User: How does a small protein grip a site that mixes an exposed strand edge, hydrophobic patches and charged side chains? My target is a nucleotidyltransferase domain-containing protein from Thermosulfurimonas.

Target: MVAPREIQNVEDLREFLRRFVLGRRVRIYLFGSRARGDSTETSDVDLALEGPPEEVRRLLVELSEICEESCLPQKVDLVDLNLVEESFRQRVRKEGILWAP

Starting 75-residue minibinder: SPRNIRLKFIMPKDDALKAAREYLKEVFGVDVKDEDIEEVDDDGIVFRYNDDYALYKDGDDNTYTLKYIDDEDDQ

Backbone model:
């Protein structure tokens, strides 16, 4: 498994997440400017997490620890899709990019 | 760094207050007493949880962001 300090850019983060959620009942969507194709290298990383509430909460705790140790320069914005309006959830499913698994 | 993660809540303000408090405890390990939470209207901040964390309003919709206060000056 990749050590958190080896996470230095957005592609490292995506690769880590794809492996990290294997065998778990969660999905991670990229949304926002990076998903629309109007982002820059420094743009925030907007991620929406979908899955059973307890599994999403565990993932959020684990990501907090991983990002604490990482060298990722971008900010990561996390959304728990269990705690949003249905219209937003459908927008993510329509416009987002499935990053993991 | 814990300042690399920001939690967003897309829900009415009072629901976001409660959800953000719960996640502040569960995700960042910060337990804030009700008496310490301050409702404000200051430079985008709508609630201060303590000296370190606040809930910000993002634009005109029901989007709120829990993030570290003064963390935006770090590079």
């Amino acid at each position: 498994m990749v050590a958190p300090r080896e996470i230095q850019n957005v592609e490292d983060l995506r690769e880590f997440l794809r492996r990290f959620v294997l065998g778990r009942r969660v999905r991670i969507y990229l949304f926002g400017s990076r998903a629309r194709g109007d982002s820059t290298e420094t743009s925030d990383v907007d991620l929406a997490l979908e899955g059973p509430p307890e599994e999403v909460r565990r993932l959020l705790v684990e990501l907090s620890e991983i990002c604490e140790e990482s060298c990722l320069p971008q900010k990561v914005d996390l959304v728990d899709l269990n705690l949003v309006e249905e219209s937003f959830r459908q927008r993510v499913r329509k416009e987002g990019i499935l990053w993991a698994p | 760094s814990p300042r690399n993660i920001r939690l967003k809540f897309i829900m009415p303000k009072d629901d976001a207050l409660k959800a953000a408090r719960e996640y502040l405890k569960e995700v960042f390990g910060v337990d804030v007493k009700d008496e310490d939470i301050e409702e404000v209207d200051d430079d985008g901040i709508v609630f201060r949880y303590n000296d370190d964390y606040a809930l910000y309003k993002d634009g005109d919709d029901n989007t709120y962001t829990l993030k570290y206060i003064d963390d935006e000056d770090d590079q």

Advisor: It has to satisfy backbone hydrogen bonds while matching both the oily and the charged surfaces. Here the binder's first strand pairs with target V76 and L78, and its first helix lies against target R57, L60 and L83. Every structure, and every gain or loss described, is a computational estimate rather than a measurement.

User: Does the binder bind the target better with R3E/F28Y?

Advisor: No, it is predicted to bind worse. Loop residue 3 gives up its backbone hydrogen bond to target K75. The helix's new Y28 reaches target V61, but binder I5 and R6 lose some of their contacts, suggesting a disturbed strand. The starting design remains the parent sequence.

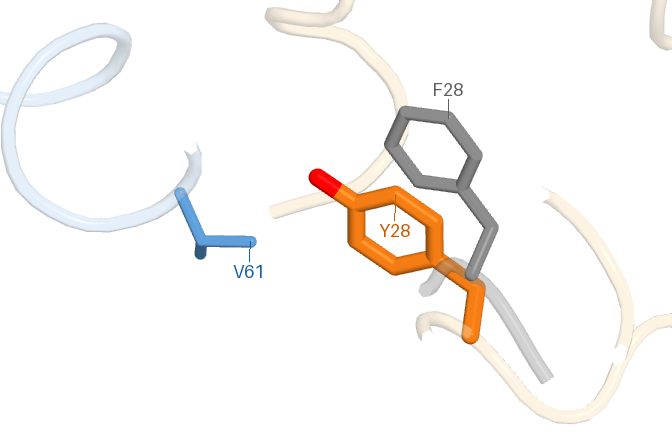
F28Y near target V61, with the old binder laid onto the new pose; old side chains are gray, new ones orange and target residues blue. Here and below, any dashes link polar atoms that lie close in one sampled model; some don't hold up in repeat predictions, and the text doesn't count them.

User: Is this binder improved by I5L/R6N?

Advisor: It appears not; predicted binding worsens. On the strand, L5 loses isoleucine's contact with target C67. N6 keeps the backbone pairing and hydrogen-bonds to target D77, but a neutral amide cannot replace arginine's salt bridges to target D44 and D77, which may explain the decline.

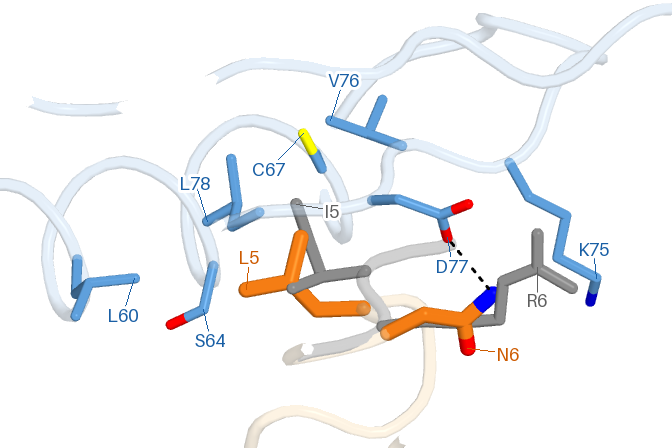
I5L/R6N beside target S64, C67, V76, D77 and L78.

User: So if I introduce R6E/I10M/E26S, does binding go down?

Advisor: Yes, it drops sharply in the prediction, leaving no reliable complex to inspect. E6 would put an acid beside two target aspartates. S26 cannot keep the helix's salt bridge to target R57, and M10 alters the strand's fit against target V79, V84 and F88.

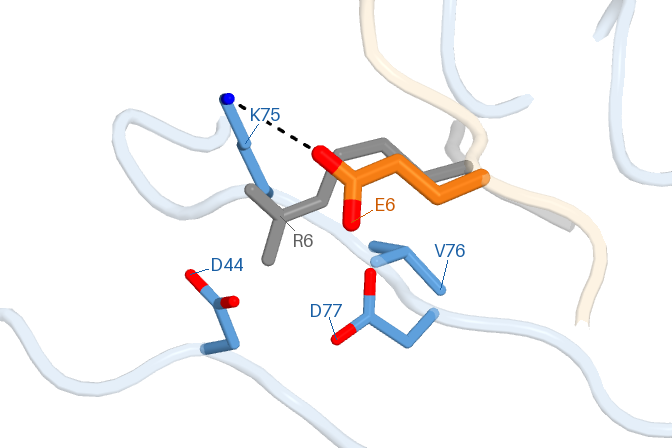
R6E with target D44, K75, V76 and D77.

User: Does K8E/E22D improve binding, or is it a liability?

Advisor: It's a large predicted liability, with no dependable placement of the binder. Strand residue K8 forms a salt bridge with target D77, which glutamate would presumably repel. D22 also shortens a helix side chain that pairs with target R57.

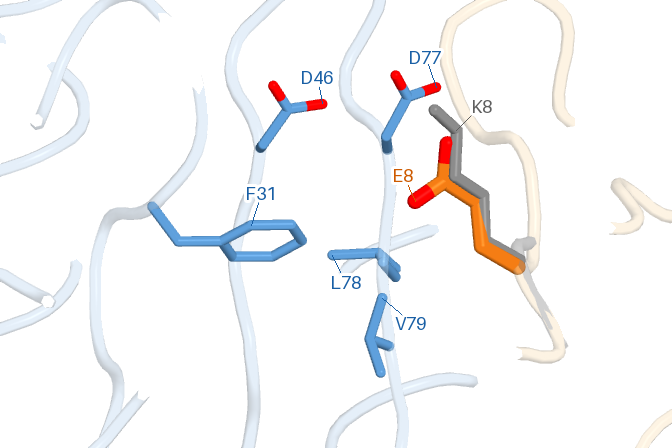
K8E near target D46, D77, L78 and V79.

User: Say whether P2N/N4E/V27L raises binding.

Advisor: It doesn't; it lowers predicted binding. In the loop, N2 meets target E68, while E4 trades a backbone bond to target V76 for a salt bridge with target K75. L27 shifts from target L60 to V61, and binder E26 loses its salt bridge. The new contacts apparently fail to cover the losses.

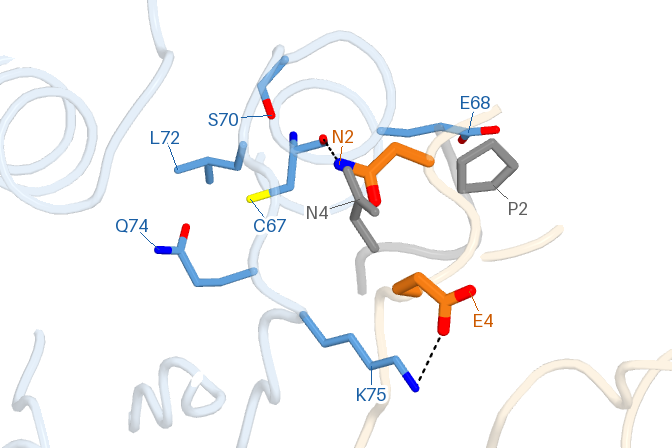
P2N/N4E near target E68, L72, Q74 and K75.

User: State whether I5W/R6L/K8N is favourable or unfavourable for binding.

Advisor: Strongly unfavourable, as modelled, and the binding arrangement becomes uncertain. Both strand charges facing target D77 disappear, and tryptophan may crowd the space isoleucine fills among target S64, C67, V76 and L78.

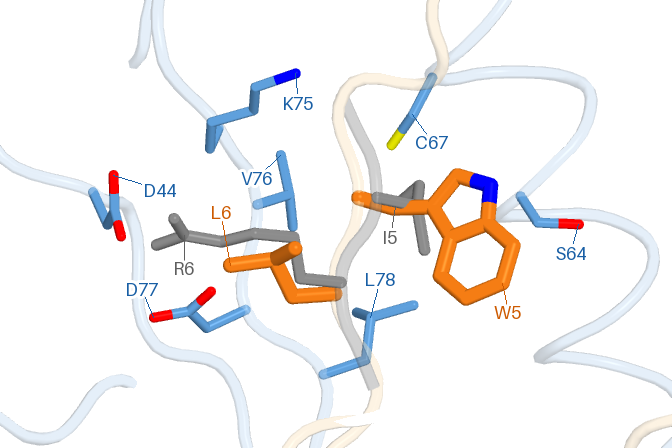
I5W/R6L with target D44, S64, C67, D77 and L78.

User: Does the binder bind better with I10L/Y23E/V27Y?

Advisor: No, far worse by prediction, with no trustworthy pose. L10 changes the branching beside target V84 and F88. E23 removes a ring that touches target L60 and L83 and hydrogen-bonds to D80, while Y27 adds bulk near target L60. Their effects cannot be separated.

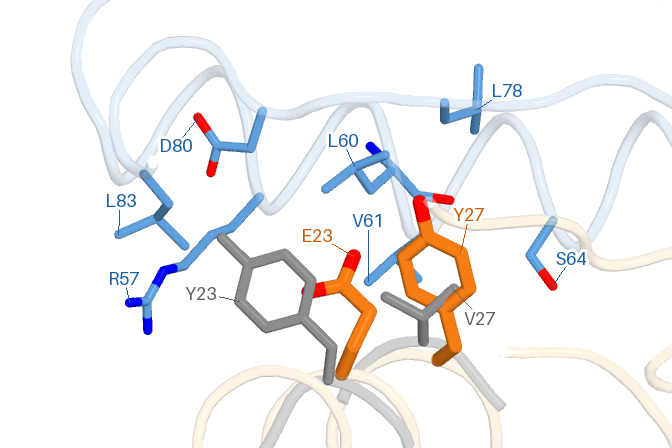
Y23E/V27Y laid onto the earlier pose, near target R57, L60, D80 and L83.

User: Is it improved by K8R/I10S/E22H?

Advisor: It appears not; computed binding worsens greatly, and no clear complex emerges. R8 retains the positive charge, but serine offers little to the hydrophobic patch that I10 covers, and H22 gives up the acid facing target R57.

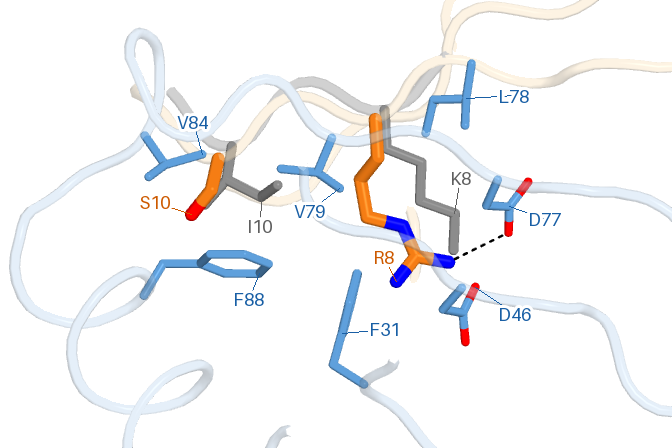
K8R/I10S with target D77, V79, V84 and F88.

User: So if I introduce S1R/K8H, does binding go down?

Advisor: Yes, a steep drop is predicted, without a settled pose. Terminal S1 only grazes target E68, so the likelier cause is H8, which is mostly uncharged and a poor replacement for lysine beside target D77.

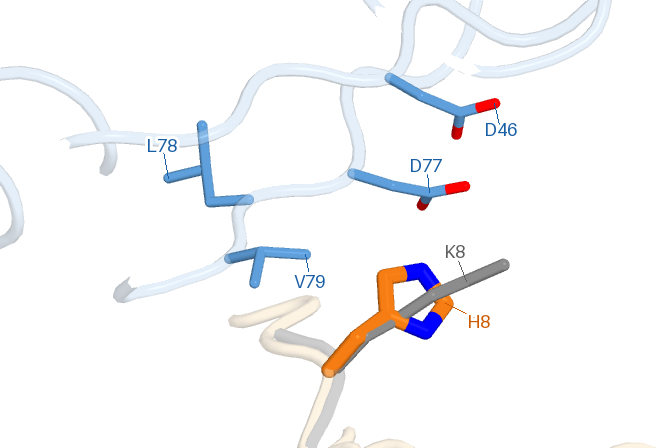
K8H near target D46, D77, L78 and V79.

User: Does R6Y/E26N improve binding, or is it a liability?

Advisor: It's expected to be a severe liability, and the binder has no convincing position. Both replacements are neutral, which would remove salt bridges from the strand to target D44 and D77 and from the helix to target R57.

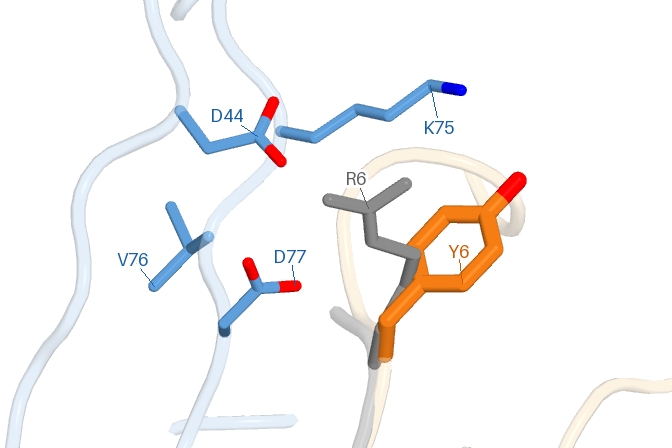
R6Y beside target D44, K75, V76 and D77.

User: Say whether R6K/L7V/Y23E raises binding.

Advisor: It doesn't; predicted binding falls a long way, and the pose is unresolved. K6 keeps the charge but may not span two aspartates as arginine does. V7 shortens the side chain resting on target L78, and E23 again removes the helix tyrosine.

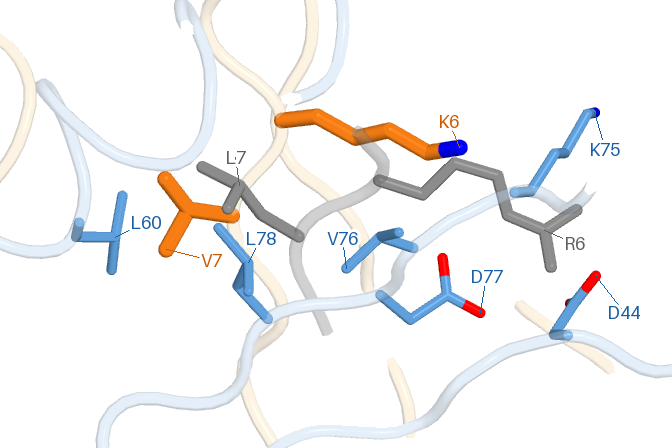
R6K/L7V with target D44, L60, D77 and L78.

User: State whether I5V/I10V/M11L is favourable or unfavourable.

Advisor: Favourable, in the prediction. V5 still touches target S64, C67 and L78, though no longer V76. V10 lets go of target V79, keeps V84 and F88, and gains a backbone hydrogen bond with E85. Loop residue L11 extends methionine's contact with target L83 to V84, and binder P12 meets target E85. Smaller, still hydrophobic side chains may let the strand sit closer. All three carry forward into the new parent sequence.

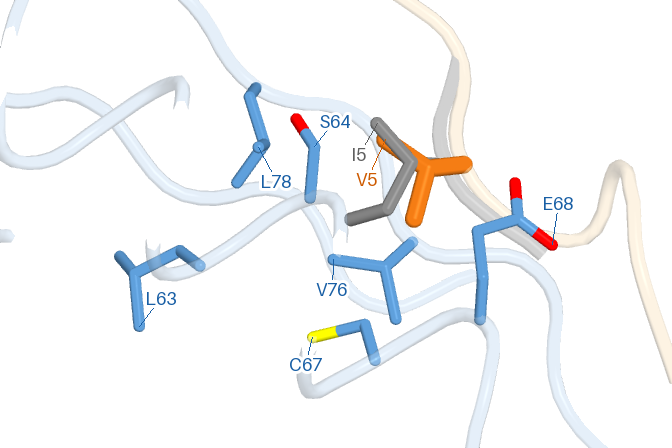
I5V among target S64, C67, V76 and L78.

User: Does the binder bind better with N4F/F9L?

Advisor: No, it is modelled as far worse. F4 lies against target S64, E65 and E68 instead of bonding to the V76 backbone. L9 touches target L83, which F9 only brushes, but binder V5 and L7 both leave target L78, and binder R6 approaches the like charge of target K75. The strand seems to slip out of place.

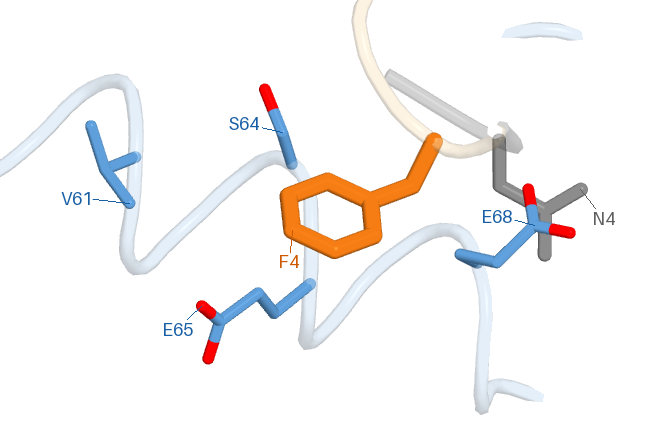
N4F near target S64, E65 and E68, with the old binder laid onto the new pose.

User: Is it improved by N4K/Y23E?

Advisor: It appears so; predicted binding rises. K4 keeps the backbone bond to target V76 and adds hydrogen bonds with target C67, E68, S70 and L72, mostly to their backbone. Lysine's amine suits the carbonyls exposed at a helix end. E23 retains contact with target L83, but loses tyrosine's other contacts and sits near the like charge of target D80. Binder E26 also loses its salt bridge. K4 therefore looks the likelier source of the gain, though it is never tried alone. Both join the parent sequence.

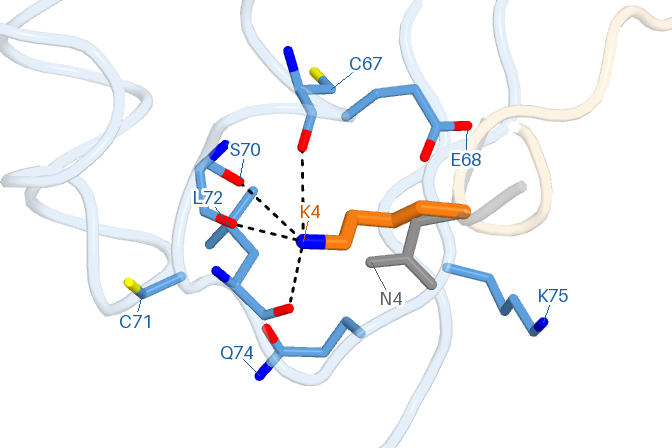
N4K with target C67, E68, S70 and L72.

User: So if I introduce R6H/P12Y/E23Y, does binding go down?

Advisor: Yes, it drops heavily in the model. The restored Y23 regains its hydrogen bond to target D80, and loop residue Y12 meets target E85. However, H6 moves to target S64 and E68, abandoning both salt bridges and its strand pairing, while binder K4 loses some hydrogen bonds. That displacement plausibly outweighs the gains.

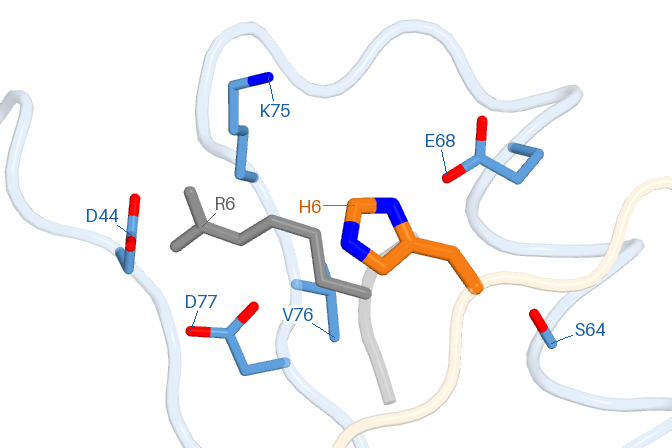
R6H with target D44, S64, E68 and D77.

User: Does V5T/F9Q improve binding, or is it a liability?

Advisor: It's a major predicted liability, with no credible complex. Both make the strand more polar, probably weakening V5's contact with target L78 and the contact F9 now makes with target L83.

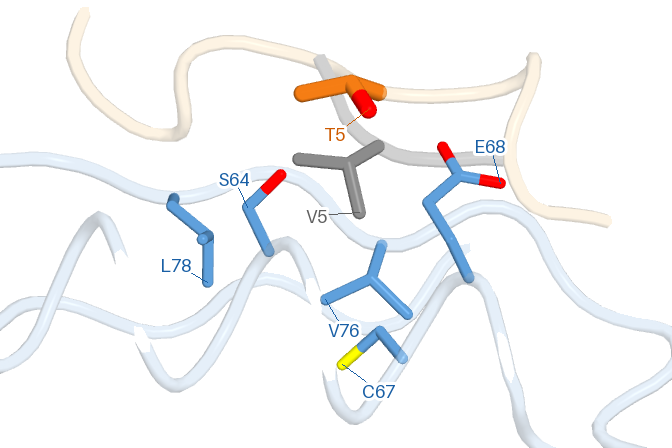
V5T laid onto the earlier pose, near target S64, E68 and L78.

User: Which design comes out best, and what does this target want?

Advisor: The best carries N4K/I5V/I10V/M11L/Y23E. It is predicted to bind far better than the start, with a confidently modelled interface.

Final sequence: SPRKVRLKFVLPKDDALKAAREELKEVFGVDVKDEDIEEVDDDGIVFRYNDDYALYKDGDDNTYTLKYIDDEDDQ

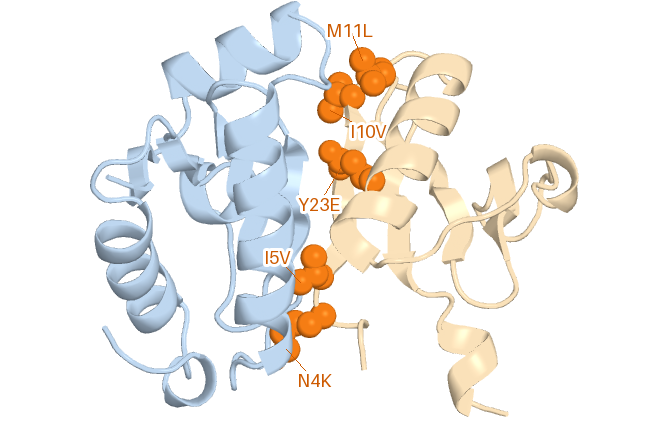
The final complex, with the target pale blue, the binder pale orange and side chains that differ from the start as orange spheres.

The predictions favour a binder strand paired with target V76 and L78, presenting R6 to target D44 and D77, and K8 to D77. Every variant replacing either residue fares worse, even when the charge is kept, although each includes other substitutions.

They also favour lysine at binder position 4 for the target backbone from C67 to L72, compact valines at 5 and 10, and hydrophobic L7, F9 and L11 against target L78, L83 and V84. On the binder's helix, V27 covers target L60 and V61, while tyrosine at 23 appears dispensable, at least alongside K4. They argue against acidic or neutral residues at 6 and 8, bulky or polar ones at 5 and 10, and new contacts that cost the strand its pairing.